# Side-chain changes in a minibinder against UPF0102 protein A2365_01075

A phenylalanine on a helix is the landmark of this site on UPF0102 protein A2365_01075 from the Parcubacteria group. Nearby, a loop presents a tryptophan, another phenylalanine and two basic residues. The binder is a 66-residue miniprotein that meets these features with its first two helices.

Target sequence: MDGKKKKNNKKLGKIGEEMAEDFLKKKGYDVVDRNFRTKWGEIDLVCRKKDVIIFVEVKTRIGEKFGLPEDAFNKDKMFRLRRNADAYMAFNAKQFSSYKIEGVCIVMDERELDRARRIDHYEDLN

Starting binder sequence: DLEIIIGIIEGGPEQIRQKDGEKFLEKLENLINNYIARGASKEEAEILKKKFEKLKKEYEKLKKEQ

Predicted structure:
């Protein structure tokens, strides 16, 4: 039982991804794929809205924190995500000519780790 | 395109564990065949086919252990 509590960060990430998926669906996104992996890493969510493929990186954190835009999506992560996006387009989405990269930050409640206090959506990370 | 395809193959061991491995391998084979058909060199084709066969064998091993 106690050993399972120390794995909360792993479970928190998975819960955060589920919350991001629900959030995006409510905003009219169609979630078409999850956890696409290449040598450059993993794309958390792949969405579609109209004729555009949207790759979404999900971040989960506990409690409020200020001044985090660069910490959320640094250059190294964006490079890998862009390479993964190119791979996904070649592998699954040749009929689409363009994609977008977006971010979702799930700010979890400190007392209830399966409940979001706030969801921040970053729609222009290209 | 060769670097992208190799990158997909090298992520393949994790992909075949997490998703429908047969569908992933089918799509990957089609991608490789299309690349070769577009004029890949003999050396490029051999590299891709060798890497794909290794991944395919890994998948067959996973099926037996499940």
């Amino acid at each position: 039982m106690d050993g399972k509590k120390k794995k909360n960060n792993k479970k928190l990430g998975k819960i955060g991804e589920e919350m991001a998926e629900d959030f995006l669906k409510k905003k009219g996104y169609d979630v078409v794929d999850r956890n696409f992996r290449t040598k450059w890493g993993e794309i958390d969510l792949v969405c579609r809205k109209k004729d555009v493929i949207i790759f979404v990186e999900v971040k989960t954190r506990i409690g409020e924190k200020f001044g985090l835009p660069e910490d959320a999506f640094n250059k190294d992560k964006m490079f890998r995500l862009r390479r993964n996006a190119d791979a996904y387009m070649a592998f699954n989405a040749k009929q689409f000519s363009s994609y977008k990269i977006e971010g979702v930050c799930i700010v979890m409640d400190e007392r209830e780790l399966d409940r979001a206090r706030r969801i921040d959506h970053y729609e222009d990370l290209n | 395109d060769l670097e992208i395809i190799i990158g997909i193959i090298e992520g393949g061991p994790e992909q075949i564990r997490q998703k429908d491995g047969e569908k992933f391998l089918e799509k990957l084979e089609n991608l490789i065949n299309n690349y070769i058909a577009r004029g890949a060199s003999k050396e490029e084709a051999e590299i891709l086919k060798k890497k794909f066969e290794k991944l395919k064998k890994e998948y067959e091993k996973l099926k037996k252990e499940q």

All structures and outcomes here are computed, with each effect drawn from a comparison of predicted interfaces and none from measurement. Each step alters the parent, meaning the best design so far, and a variant replaces the parent only if it comes out ahead.

## 1. E3Q/L28D

Binder E3, on helix 1, forms a salt bridge with target R83, while L28, on helix 2, rests against target F91. The variant is predicted to bind far more weakly, and the model cannot place it reliably. Losing an ion pair and putting a carboxylate beside an aromatic ring are both plausible causes.

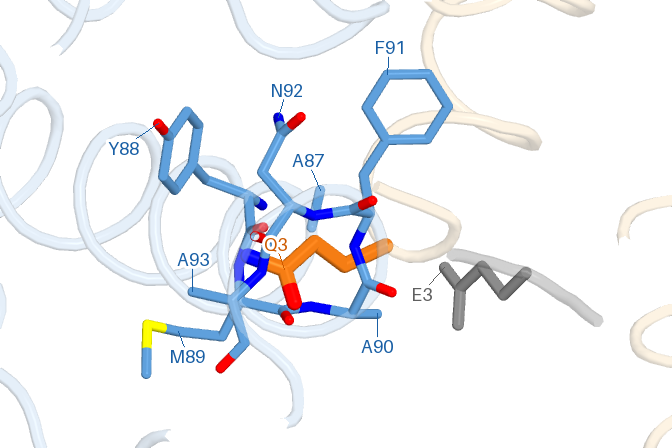
E3Q, with the variant overlaid on the parent's pose and target residues A87 to A93 drawn; old side chains are gray, new ones orange and target residues blue. Only one of the repeated predictions is pictured each time, with dashes for its possible hydrogen bonds; the text counts only contacts that most of the models share.

## 2. Q15F/K27M

Binder Q15 lies against target F36 and R37 and hydrogen-bonds to the R37 backbone. K27 touches target F91 and hydrogen-bonds to N92. Predicted binding is greatly reduced, with no dependable pose. Neither replacement can make its predecessor's hydrogen bond, and the rigid ring may also fit the loop poorly.

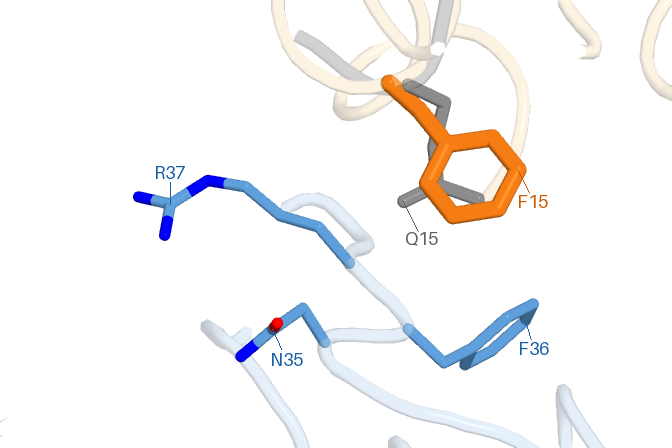
Q15F with target N35, F36 and R37.

## 3. I8L/E14V

On helix 1, I8 contacts target A87 and F91, and E14 lies along target R37 in a salt bridge. Predicted binding is essentially unchanged, so the parent stays. L8 keeps its contacts and adds target F36, while V14 touches R37 without the ion pair. Either both changes are mild or a gain offsets a loss.

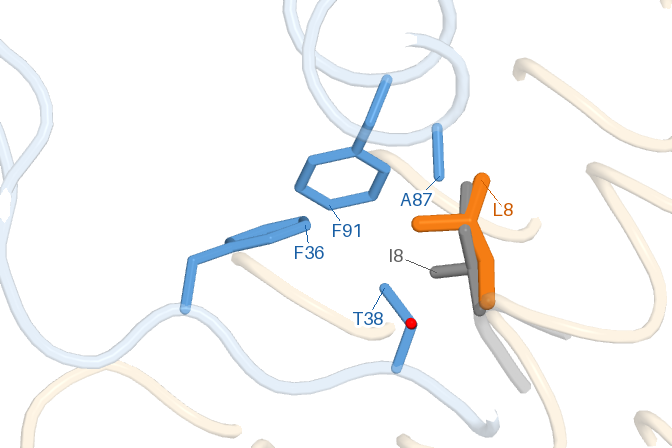
I8L with target F36, T38, A87 and F91.

## 4. E14D

This change shortens the acid paired with target R37 by one methylene. It is predicted to be neutral and is not kept. D14 preserves both the contact and the salt bridge, perhaps because the flexible arginine can meet either acid.

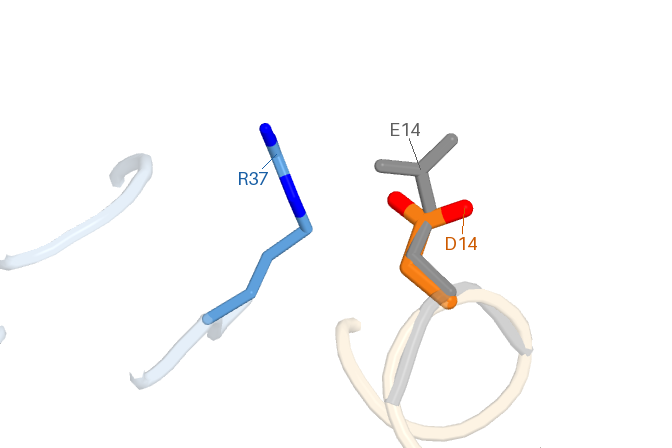
E14D with target R37.

## 5. G7K

Binder G7, in helix 1, makes a backbone-to-backbone hydrogen bond with target K39. The lysine variant comes out far behind in the prediction, and its position is uncertain. Such a close approach of main chains probably leaves no room for a long side chain, and a positive charge is poorly matched to this basic loop.

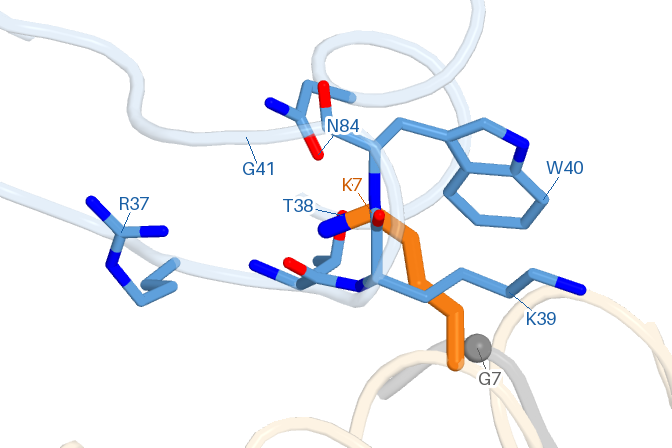
G7K, overlaid on the parent's pose, with target R37 to G41 and N84.

## 6. E3L/F24P

These changes replace the binder's salt-bridge partner for target R83 and a helix 2 ring that contacts target F91. The variant is predicted to bind worse and yields no trustworthy complex. Leucine cannot pair with arginine, and proline both removes the ring and tends to distort helices, so either could be responsible.

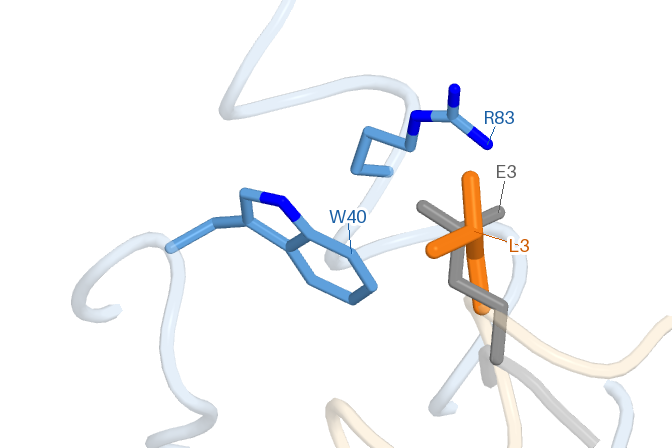
E3L with target W40 and R83.

## 7. L28F/L31F

Both of these helix 2 leucines lean on target F91. Predicted binding is reduced. F28 and F31 each still touch F91, and F31 also reaches target A90, but binder Q15 loses its hydrogen bond to the target R37 backbone. The added bulk may shift the binder enough to disturb its hold on the loop.

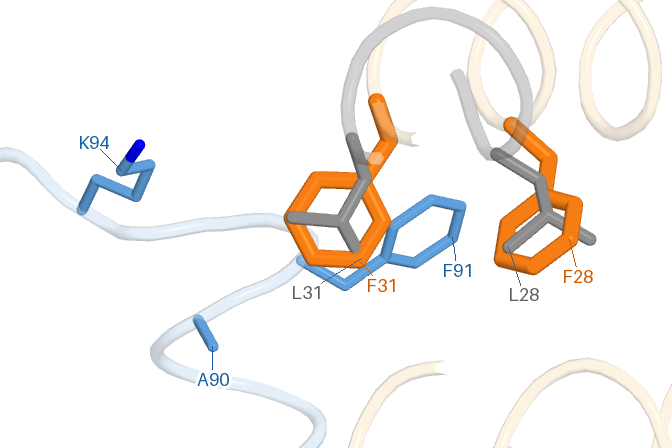
L28F/L31F with target A90, F91 and K94.

## 8. G7W/I8F

Binder G7 bonds to the backbone of target K39, and its neighbour I8 sits against target A87 and F91. The pair is predicted to be strongly deleterious, and no reliable arrangement emerges. As with lysine, crowding at position 7 is a likely cause, although F8 may contribute.

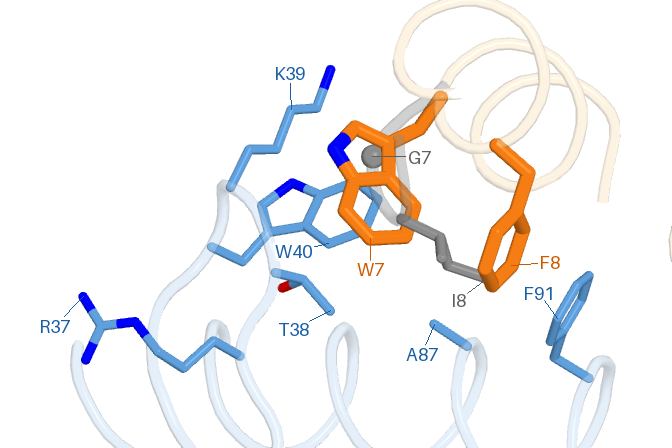
G7W/I8F with target R37 to W40, A87 and F91.

## 9. E3N/K27L

Binder E3 pairs with target R83, and K27 contacts target F91 while hydrogen-bonding to N92. This variant is predicted to bind more weakly, and the model is unsure where it sits. Asparagine lacks the charge and leucine the hydrogen-bond donor. Both positions have featured in earlier losses, though never alone.

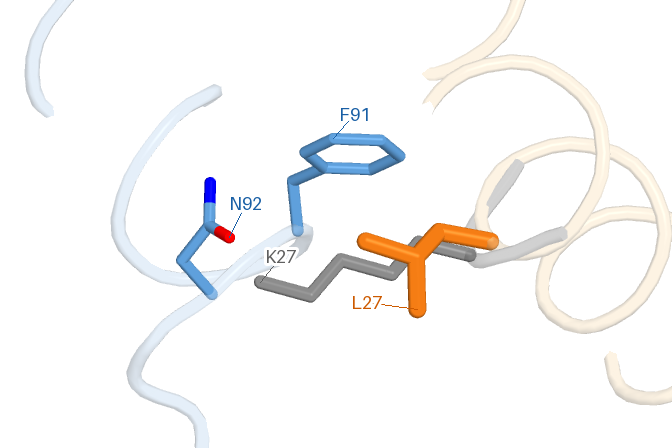
K27L with target F91 and N92.

## 10. G11Q

Binder G11, in helix 1, only grazes target R37, T38 and K39. With glutamine here, predicted binding is sharply reduced and the pose becomes uncertain. The glycine probably serves by leaving space for the loop, which shows how a position with little contact can still constrain a design.

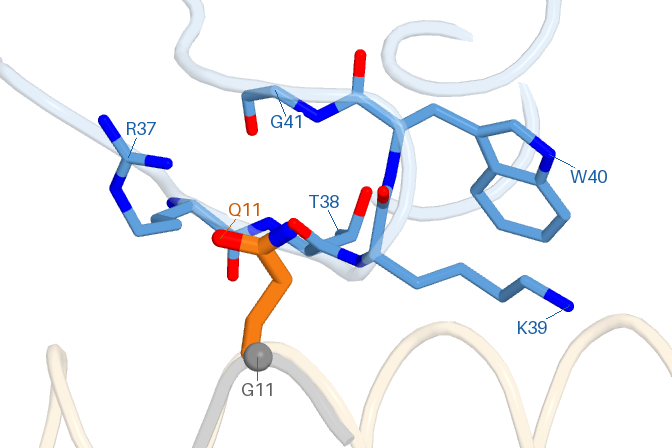
G11Q, overlaid on the parent's pose, with target R37 to G41.

## 11. I8V/E10S

Binder I8 touches target A87 and F91, while E10 runs alongside target K39 and forms a salt bridge with it. The variant comes out behind in the prediction, without a credible pose. Both side chains shrink, so the cause could be poorer nonpolar filling, the missing charge beside K39, or both.

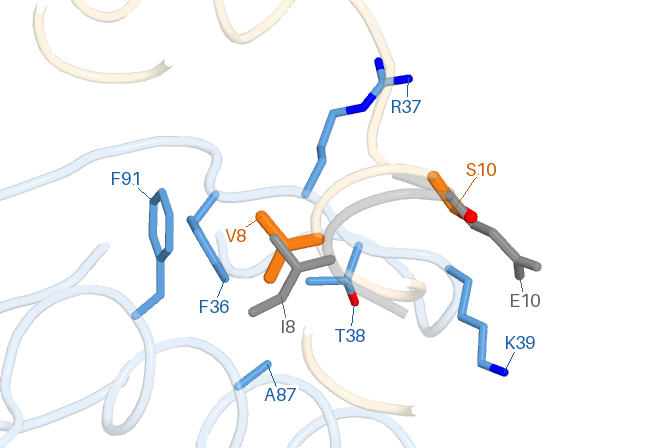
I8V/E10S with target F36 to K39, A87 and F91.

## 12. E10D

Here the binder's acidic partner for target K39 becomes shorter. Predicted binding is about the same, and the parent is retained. D10 still touches K39 but no longer forms the salt bridge, suggesting that this particular ion pair is dispensable, at least while an acid remains nearby.

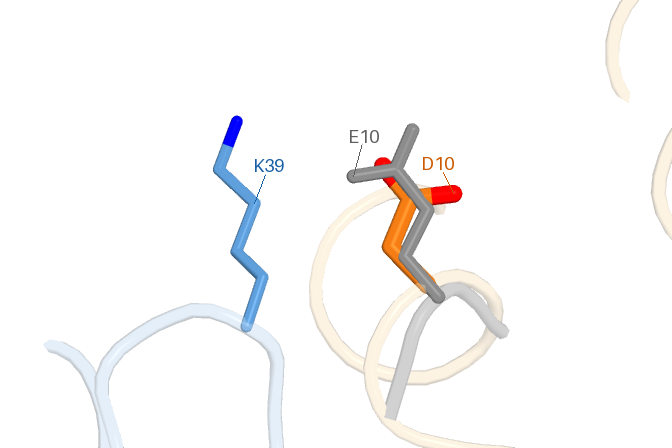
E10D with target K39.

## 13. E14Y/F24Y

In the parent, E14 pairs with target R37 and F24 contacts target F91. The variant comes out level in the prediction and is set aside. Each tyrosine touches the same partner, though the salt bridge disappears. Binder Q15 leaves R37 and hydrogen-bonds to the backbone of target N35 instead. As in step 3, position 14 seems able to do without its charge.

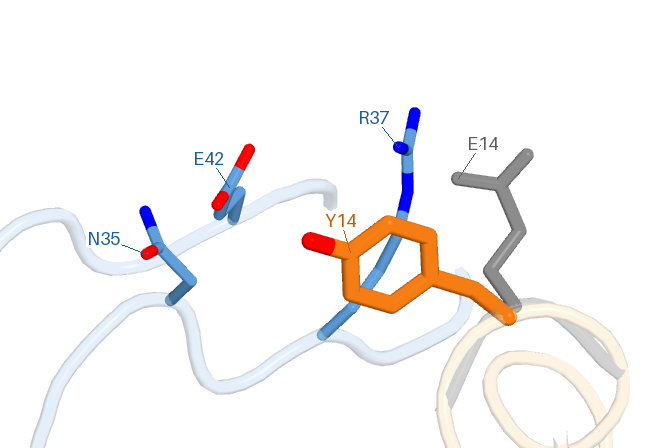
E14Y with target N35, R37 and E42.

## 14. E3D/Q15M

Binder E3 forms a salt bridge with target R83, and Q15 touches target F36 and R37, with a hydrogen bond to the latter's backbone. The variant is predicted to bind more tightly and becomes the parent. D3 bridges both K39 and R83 of the target and also contacts W40. M15 gives up the hydrogen bond but stays against F36 and R37. The shorter acid may sit better between the basic residues, and flexible methionine may suit the loop's nonpolar surface, but their contributions cannot be separated.

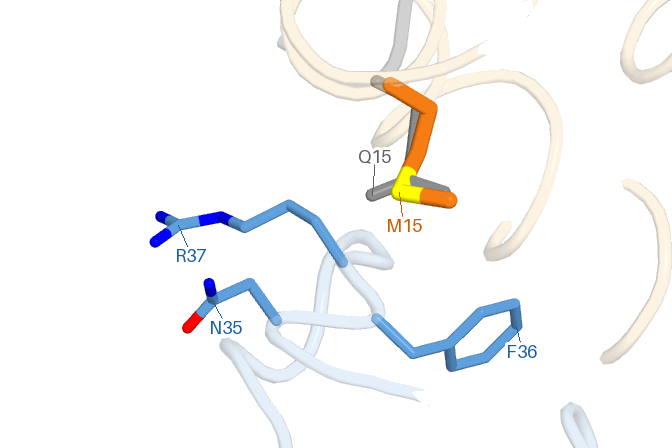
Q15M with target N35, F36 and R37.

## 15. L31F

In the current parent, L31 makes only marginal contact with target A90 and F91. Predicted binding is improved, and the change is carried forward. F31 settles against both residues, and binder K27 gains contact with target N92. The larger ring probably fills space that leucine leaves open. This points to L28F as the liability in step 7, although the parent has also changed since then.

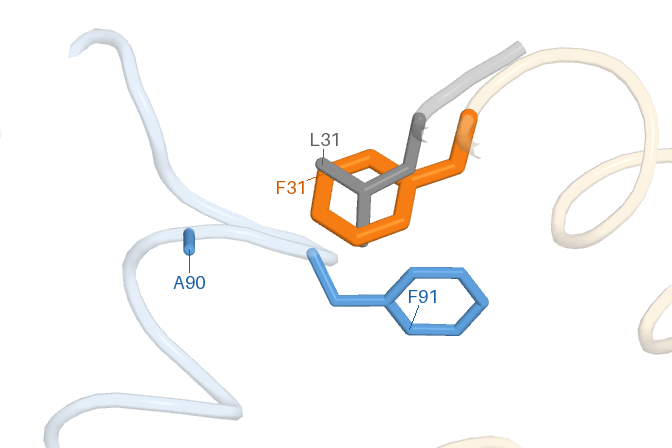
L31F with target A90 and F91.

## 16. L2F/I5V

Neither of these helix 1 residues has a persistent contact with the target. The variant is predicted to bind better and is adopted as the parent. F2 and V5 likewise make no lasting contact, while binder I4 now also reaches target D86. A small adjustment of the helix is possible, but the contacts do not really explain the gain.

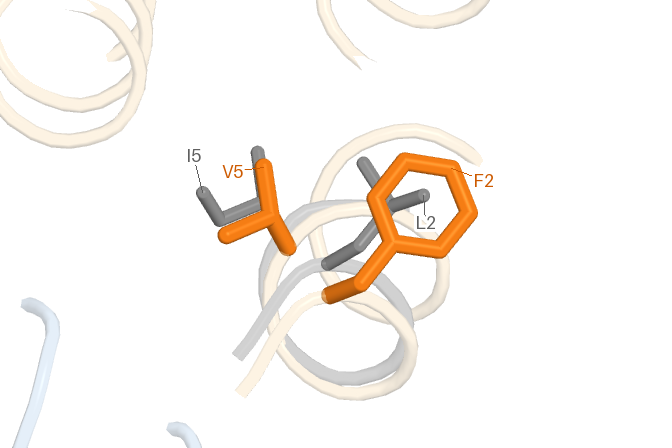
L2F/I5V, with no target residue near enough to be drawn.

## 17. F2L/I4L

Binder F2 has no stable target partner, whereas I4 lies against target W40, D86 and A87. The pair is predicted to be neutral, leaving the parent in place. L4 keeps the same partners, although binder D3 loses its contact with W40. Position 4 appears to accept either isomer, and the ring at position 2 seems inessential in this combination.

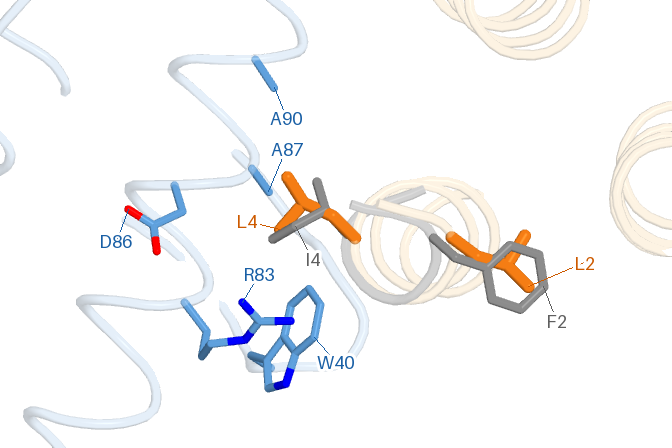
F2L/I4L with target W40, R83, D86, A87 and A90.

## 18. E14R/F31I

In this parent, E14 touches target R37 without a salt bridge, and F31 covers target A90 and F91. The variant is predicted to bind much worse. R14 remains against R37, bringing like charges together, and I31 keeps F91 but loses A90. Repulsion and poorer coverage may both contribute, and the former would fit the tolerance of acidic and neutral residues at position 14.

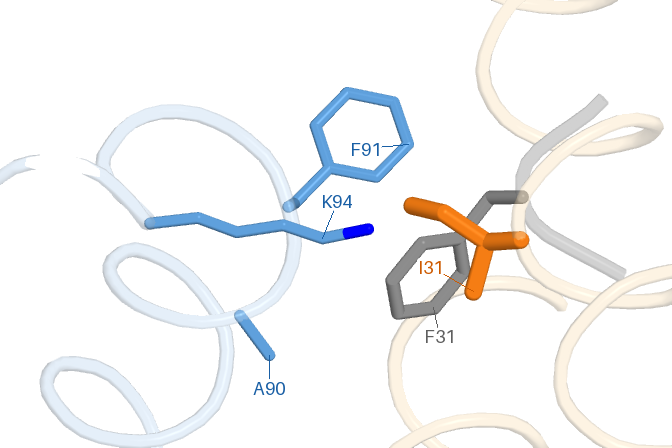
F31I with target A90, F91 and K94.

## 19. I4M/I8Q

Binder I4 contacts target W40, D86 and A87, and I8, a helical turn away, contacts target A87 and F91. The variant falls far behind in the prediction and cannot be positioned with confidence. A polar amide is probably unsuited to the nonpolar patch facing position 8, though methionine may also fit poorly at position 4.

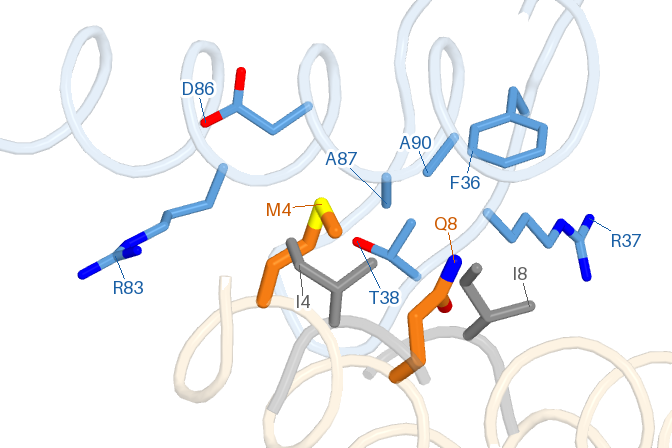
I4M/I8Q with target F36 to T38, R83, D86, A87 and A90.

## The resulting design

The best design is the parent established in step 16, carrying L2F/E3D/I5V/Q15M/L31F. It is predicted to bind far better than the starting binder, and its interface is modelled with confidence.

Final binder sequence: DFDIVIGIIEGGPEMIRQKDGEKFLEKLENFINNYIARGASKEEAEILKKKFEKLKKEYEKLKKEQ

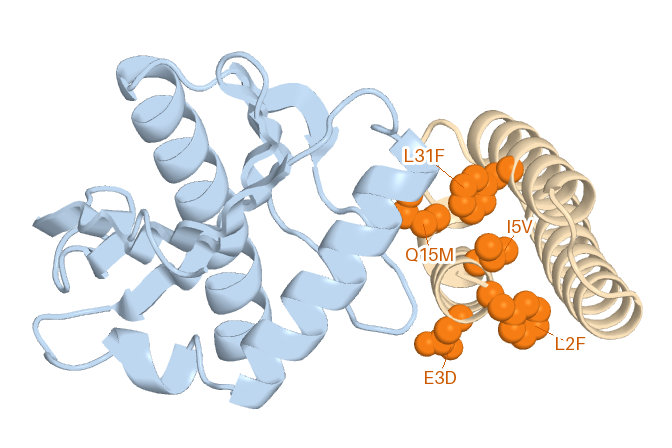
The final complex, with the target in pale blue, the binder in pale orange and side chains that differ from the start as orange spheres.

## What the target wants from a binder

The predictions favor a nonpolar surround for target F91, supplied by binder I8, F24, L28, F31 and the stem of K27, which also hydrogen-bonds to target N92. Phenylalanine is preferred to leucine at position 31, where it also covers target A90. Positions 4 and 8 suit isoleucine or leucine over target A87, with position 4 also meeting W40.

Along the target loop, the predictions favor glycine at binder positions 7 and 11, probably because it lets the main chains approach. The best design places aspartate at position 3 between target K39 and R83, methionine at 15 against F36 and R37, and Q18 in a hydrogen bond to the backbone of N35. The salt bridges from positions 10 and 14 appear optional.

The clearest things to avoid are long side chains in place of those glycines. Evidence from paired changes also argues against a positive charge facing target R37, loss of the acid at binder position 3, aliphatic replacements for K27, proline at 24, phenylalanine at 15 or 28, and smaller or polar residues at 8 and 28.